Client: The target is UPF0275 protein PM0493 from Pasteurella multocida.

Target sequence: MKLVFSHVYDKSGNYIFPYCSPEESTIDYDSEEYVSRYITFHPNDVLEELYDESITNRFIGVDEIEALIDYENVKIGHWLYEEGCELEDYDPEETTYVVISRKELIYLLEKWDEFLAKPIIDPHYQEIIDTKEAYL

Starting minibinder: RRIRDFNFHLPNSDARRRNRLVRIVEQILRYLERTGLSDIDHDLVIIVNGQEYEVIIRYDPDYDEYDVEVYEE

Consultant: The structures and binding effects here, however plausible, are computed rather than measured.

Client: I only have budget for candidates that improve binding. Does Q27→M in the binder qualify?

Consultant: It qualifies; predicted binding rises sharply. On the binder's helix, glutamine only grazes the target, whereas methionine rests against target Y19, T40 and F41. A flexible nonpolar side chain probably suits this aromatic patch better than a polar amide. This becomes the running best.

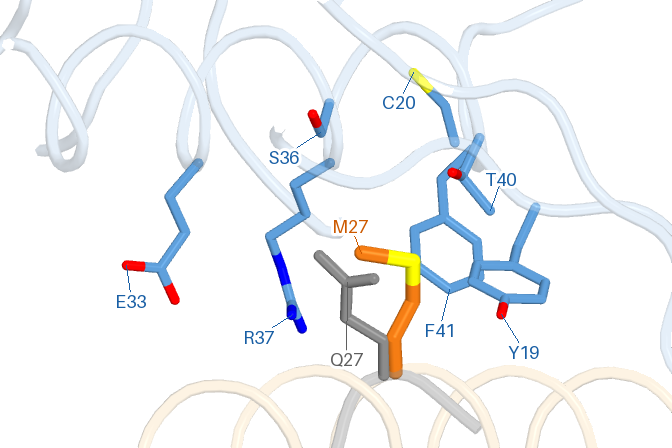
Q27→M, with the old side chain gray, the new one orange, and target residues including Y19, T40 and F41 blue. The close-ups each come from a single predicted structure, whose polar contacts are dashed; some don't hold up in repeat predictions, and the text doesn't count them.

Client: With Y31→E/I47→E/N49→R, does the binder become less sticky toward the target?

Consultant: Yes, far less sticky in the prediction, and no reliable bound arrangement emerges. Beforehand, helix residue Y31 lies against target F17 and F41, and strand residue I47 against target H124 and Q126. Charges may spoil that packing, but the loop mutation could share the blame.

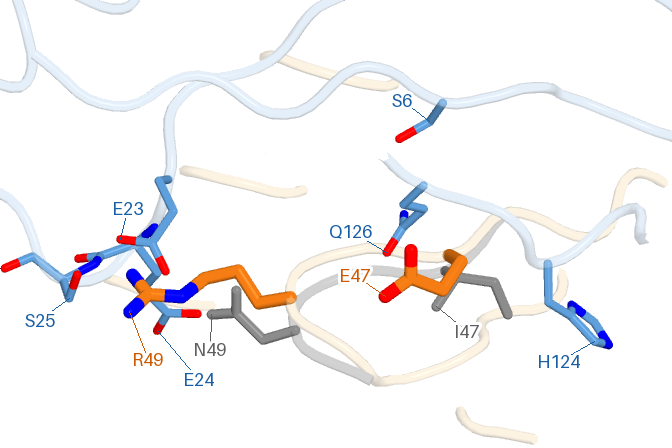
N49→R/I47→E laid onto the earlier design's pose, near target E24, H124 and Q126.

Client: Would R16→H/R23→H/M27→S be a gain or a loss for binding?

Consultant: A large predicted loss. Along the helix, H16 makes no stable contact, H23 lacks arginine's salt bridge to target E33, and S27 gives up methionine's packing against target Y19, T40 and F41. Serine's small size is a plausible cause, though it isn't isolated.

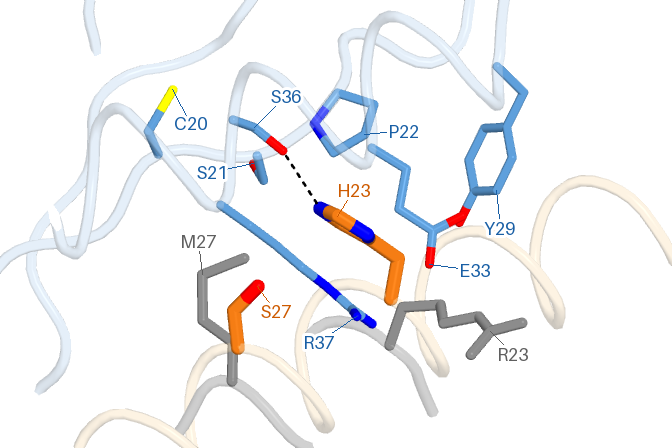
R23→H/M27→S beside target C20, Y29, E33 and R37.

Client: Characterise the effect of D43→R/L44→S/E54→Y on binding.

Consultant: Unfavourable: modelled binding suffers. In the binder's second strand, position 43 loses its backbone hydrogen bond to target K11, and serine only brushes target V8, D10 and I16, where leucine packs. Y54, on the third strand, still touches target K11. A looser second strand may be responsible.

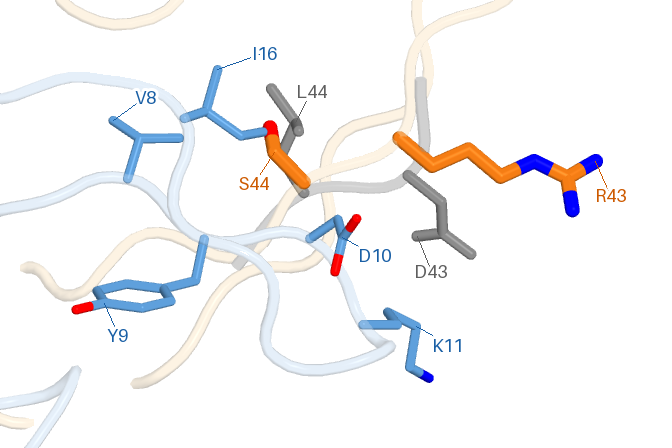
L44→S/D43→R with target V8, D10, K11 and I16.

Client: Does Y31→M earn a place in my budget?

Consultant: It does; predicted binding goes up, and M31 joins M27 in the running best. Methionine keeps tyrosine's contacts with target F17 and F41, while binder I28 now reaches target V8 and binder L32 reaches target F17. The slimmer side chain may let the helix settle more snugly.

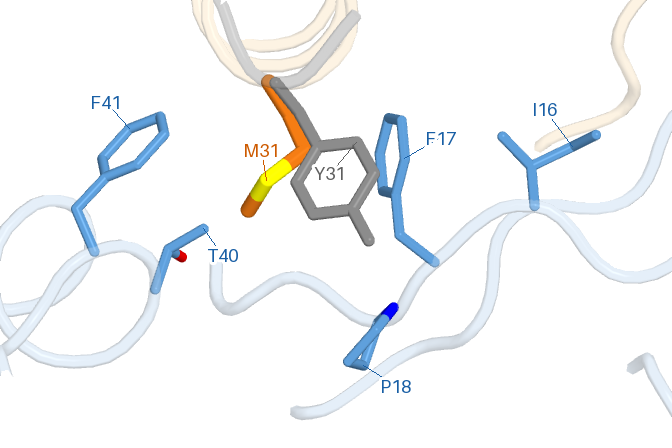
Y31→M near target F17 and F41.

Client: Does R34→E/L44→E/I47→F make the binder less sticky?

Consultant: Yes, it is predicted to be much less sticky. Helix position 34 loses its salt bridge to target E64, binder E44 puts a charge against the target's nonpolar V8, and binder F47 keeps the backbone bond to target Q126 without the packing there. Any of these could contribute.

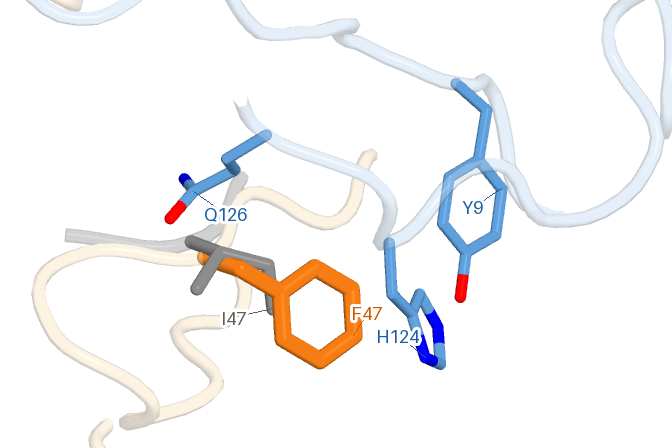
I47→F with target Y9, H124 and Q126.

Client: Is R20→I a gain or a loss?

Consultant: Neither one, by prediction. This helix position trades a hydrogen bond to the backbone of target P22 for packing against target E24 and Y29. The exchange seems about even, and the running best keeps arginine.

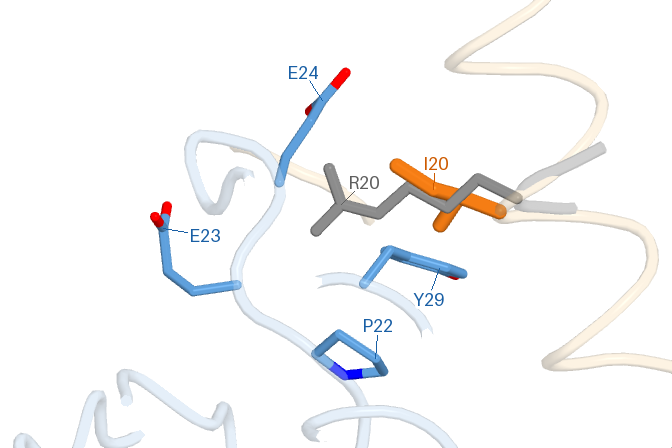
R20→I among target P22, E24 and Y29.

Client: How would you characterise M31→W/N49→Q/E52→S?

Consultant: Unfavourable: computed binding weakens. Tryptophan still meets target F17 and F41, but binder L32 loses hold of F17, perhaps because of the ring's bulk. Binder Q49 gains a hydrogen bond to the backbone of target E23, and S52 drops a faint contact with target H124. Their effects can't be separated.

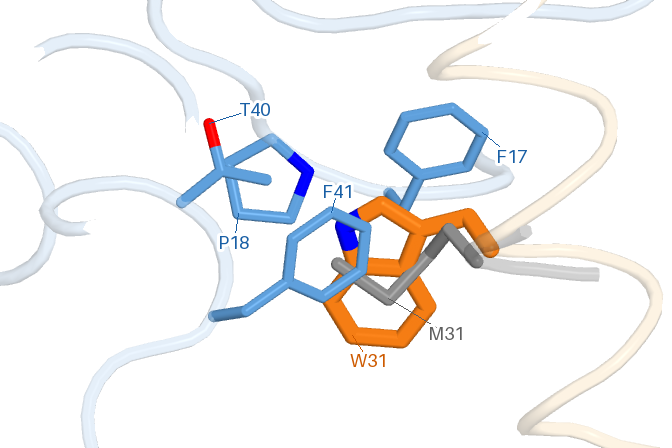
M31→W beside target F17, P18, T40 and F41.

Client: Does R23→L qualify as an improvement?

Consultant: It doesn't; predicted binding is flat. Leucine stays against target E33 but cannot form arginine's salt bridge, suggesting that this charge pair adds little overall.

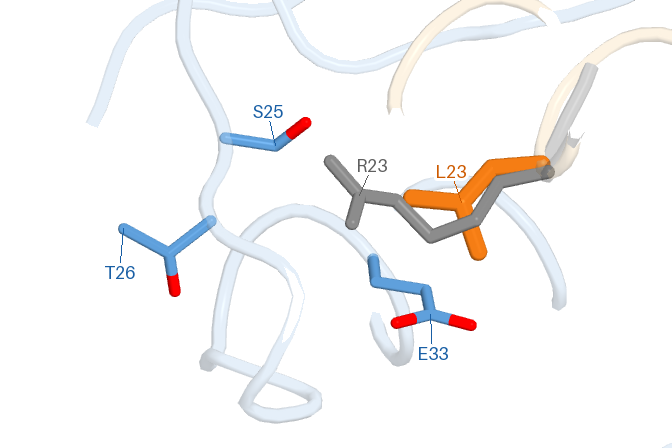
R23→L with target S25, T26 and E33.

Client: With I24→H, does the binder lose stickiness?

Consultant: No, it is modelled as about equally sticky. This helix position still touches target Y19 and adds a hydrogen bond to it, but loses its packing against target S21. Binder I28 also leaves target V8, so gains and losses may cancel.

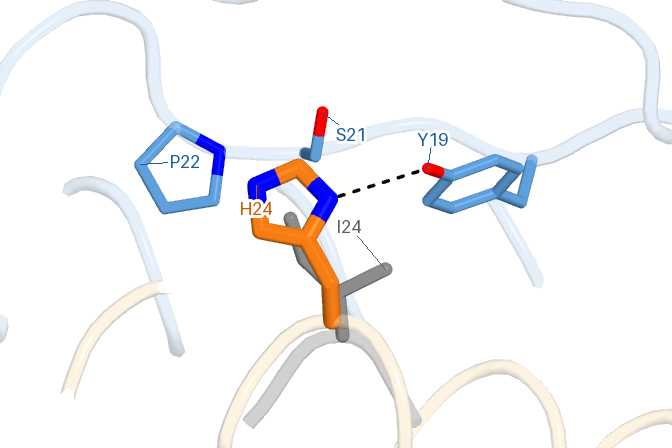
I24→H near target Y19, S21 and P22.

Client: Would R34→Q bring a gain or a loss?

Consultant: Neither is predicted. Glutamine still leans on target F41 and replaces the salt bridge to target E64 with a hydrogen bond. A neutral polar side chain apparently serves as well.

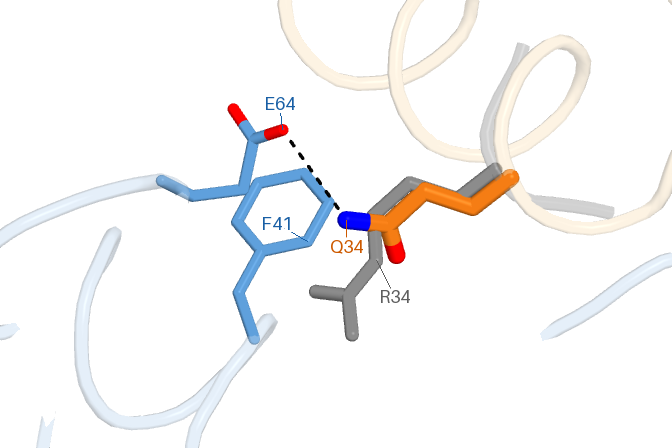
R34→Q with target F41 and E64.

Client: Characterise what E54→Q does to binding.

Consultant: Neutral: expected binding is essentially unaltered. On the third strand, the similarly sized amide stays against target K11 without the salt bridge. Such bridges often add little when water competes for the charges.

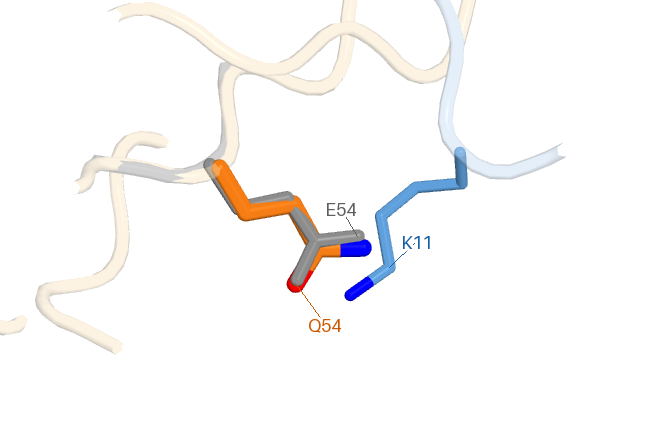
E54→Q beside target K11.

Client: Is E73→L worth my budget?

Consultant: It isn't; computed binding stays level. The binder's last residue gives up its salt bridge to target K11, and leucine finds no lasting partner. That bridge also looks dispensable.

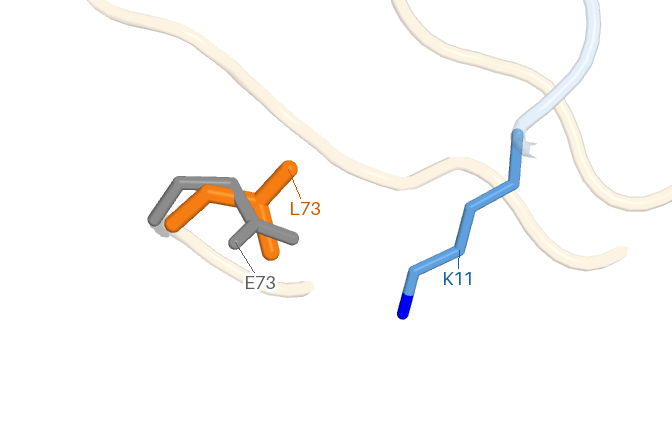
E73→L shown with target K11.

Client: Is the binder less sticky with D43→N?

Consultant: No, about as sticky in the prediction. Asparagine preserves both the packing and the backbone hydrogen bond with target K11. That bond joins main-chain atoms, so it needs no side-chain charge.

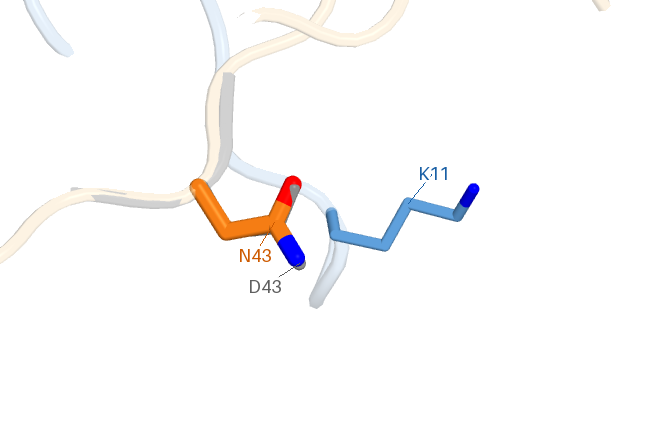
D43→N next to target K11.

Client: Gain or loss for R23→S?

Consultant: Neither, as modelled. Serine replaces arginine's packing and salt bridge with a hydrogen bond to the same target residue, E33. Taken with the leucine result, this suggests that this helix position needs neither a positive charge nor a long side chain.

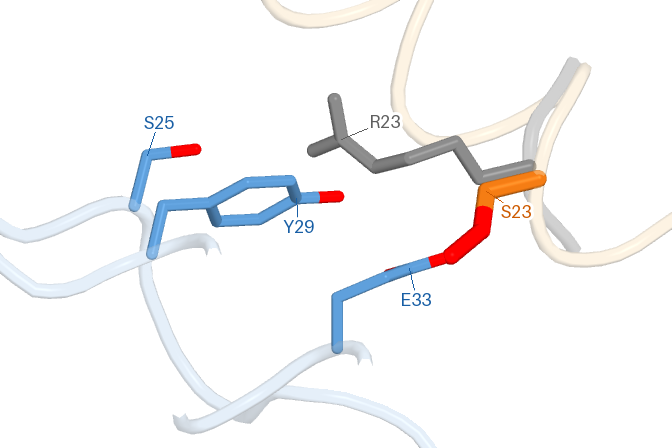
R23→S with target S25, Y29 and E33.

Client: What is the effect of R30→K on binding?

Consultant: Neutral: predicted binding hardly moves. On the helix, lysine still contacts target F41 and E64. The salt bridge to E64 goes, but so does a close approach to the like-charged target R37, which may compensate.

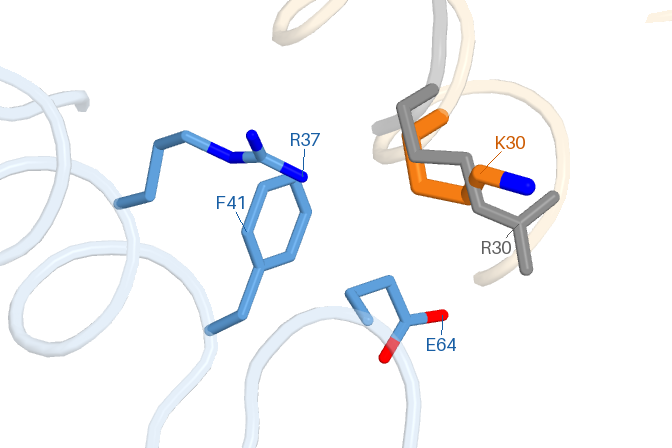
R30→K among target R37, F41 and E64.

Client: Does R34→Y qualify for the budget?

Consultant: It doesn't; expected binding is flat. Tyrosine keeps the contact with target F41 but leaves target E64, while binder M27 slips off F41. The contacts don't explain why these losses cost so little.

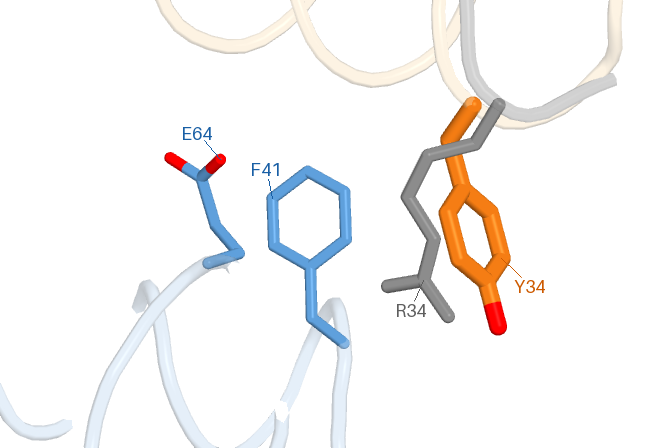
R34→Y near target F41 and E64.

Client: With L32→R, does the binder become less sticky?

Consultant: Yes, it is predicted to be less sticky. Leucine on the helix sits against target F17, which arginine only skims. Losing that nonpolar contact probably outweighs the contacts gained elsewhere. The running best still carries just Q27→M/Y31→M.

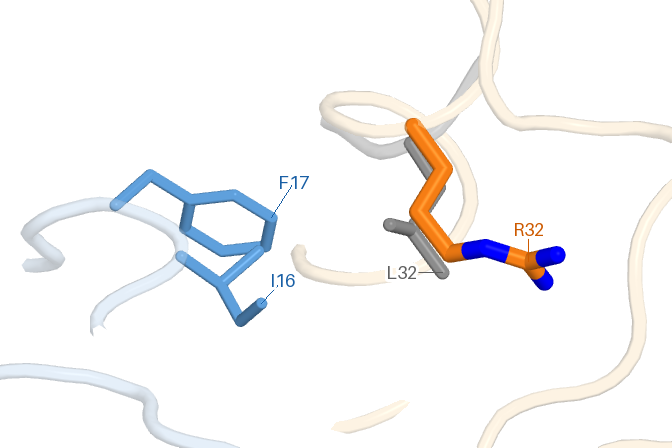
L32→R beside target I16 and F17.

Client: Would R20→I/R23→L/N49→G be a gain or a loss for binding?

Consultant: A predicted gain, making this the running best. Binder I20 exchanges a hydrogen bond for packing against target E24 and Y29. Binder L23 loses the salt bridge but now touches target P22 and R37 as well as E33. Loop residue G49 just brushes target E24, where asparagine has no stable contact, and binder R16 gains hydrogen bonds to the backbone of target E24 and T26.

Each helix mutation is modelled as neutral alone, so the gain may come from their pairing, from glycine's backbone freedom, or from both.

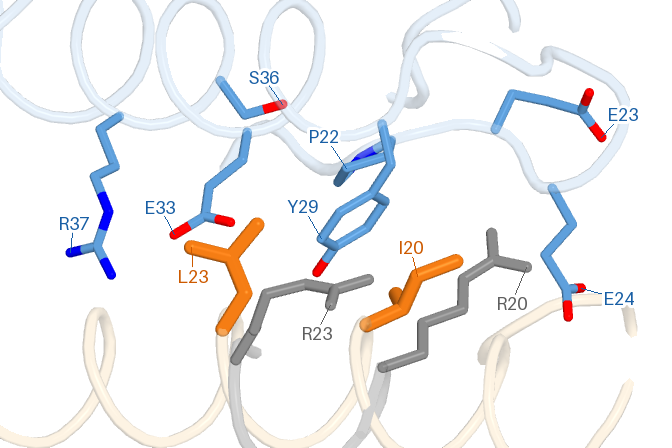
R20→I/R23→L among target P22, E24, Y29, E33 and R37.

Client: Which design is best overall?

Consultant: The one carrying R20→I/R23→L/Q27→M/Y31→M/N49→G. It is predicted to bind far better than the starting design, with a confidently modelled interface.

Final sequence: RRIRDFNFHLPNSDARRRNILVLIVEMILRMLERTGLSDIDHDLVIIVGGQEYEVIIRYDPDYDEYDVEVYEE

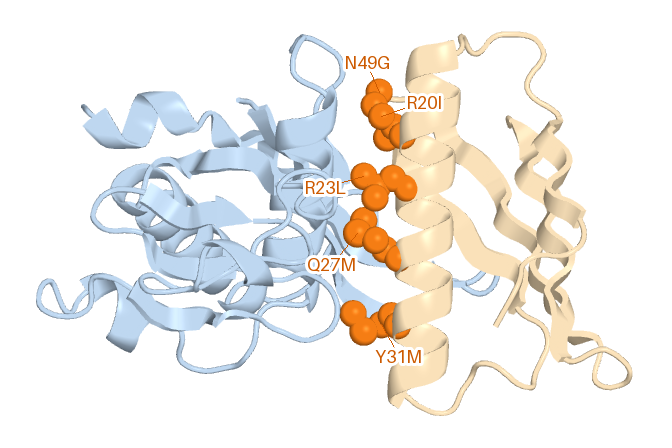
The whole final complex, with the target pale blue, the binder pale orange, and side chains that differ from the start as orange spheres.

Client: What does this target want from a binder?

Consultant: The predictions favour a nonpolar helix face against target F17, Y19 and F41. Methionines at binder positions 27 and 31 have the clearest support, since each helps as a single mutation, and I28 and L32 extend that surface. Binder I20 and L23 are favoured together with G49.

They also favour keeping the binder's second strand in place, with backbone hydrogen bonds from positions 43, 45 and 47 to target K11, Y9 and Q126, and nonpolar side chains from 44 to 47. Salt bridges from binder positions 23, 30, 34, 54 and 73 each appear expendable when removed singly.

Arginine at binder position 32 is disfavoured. So are combinations that put serine at 27, glutamate or tryptophan at 31, or disturb L44 and I47, though those warnings are less certain because the mutations come in groups.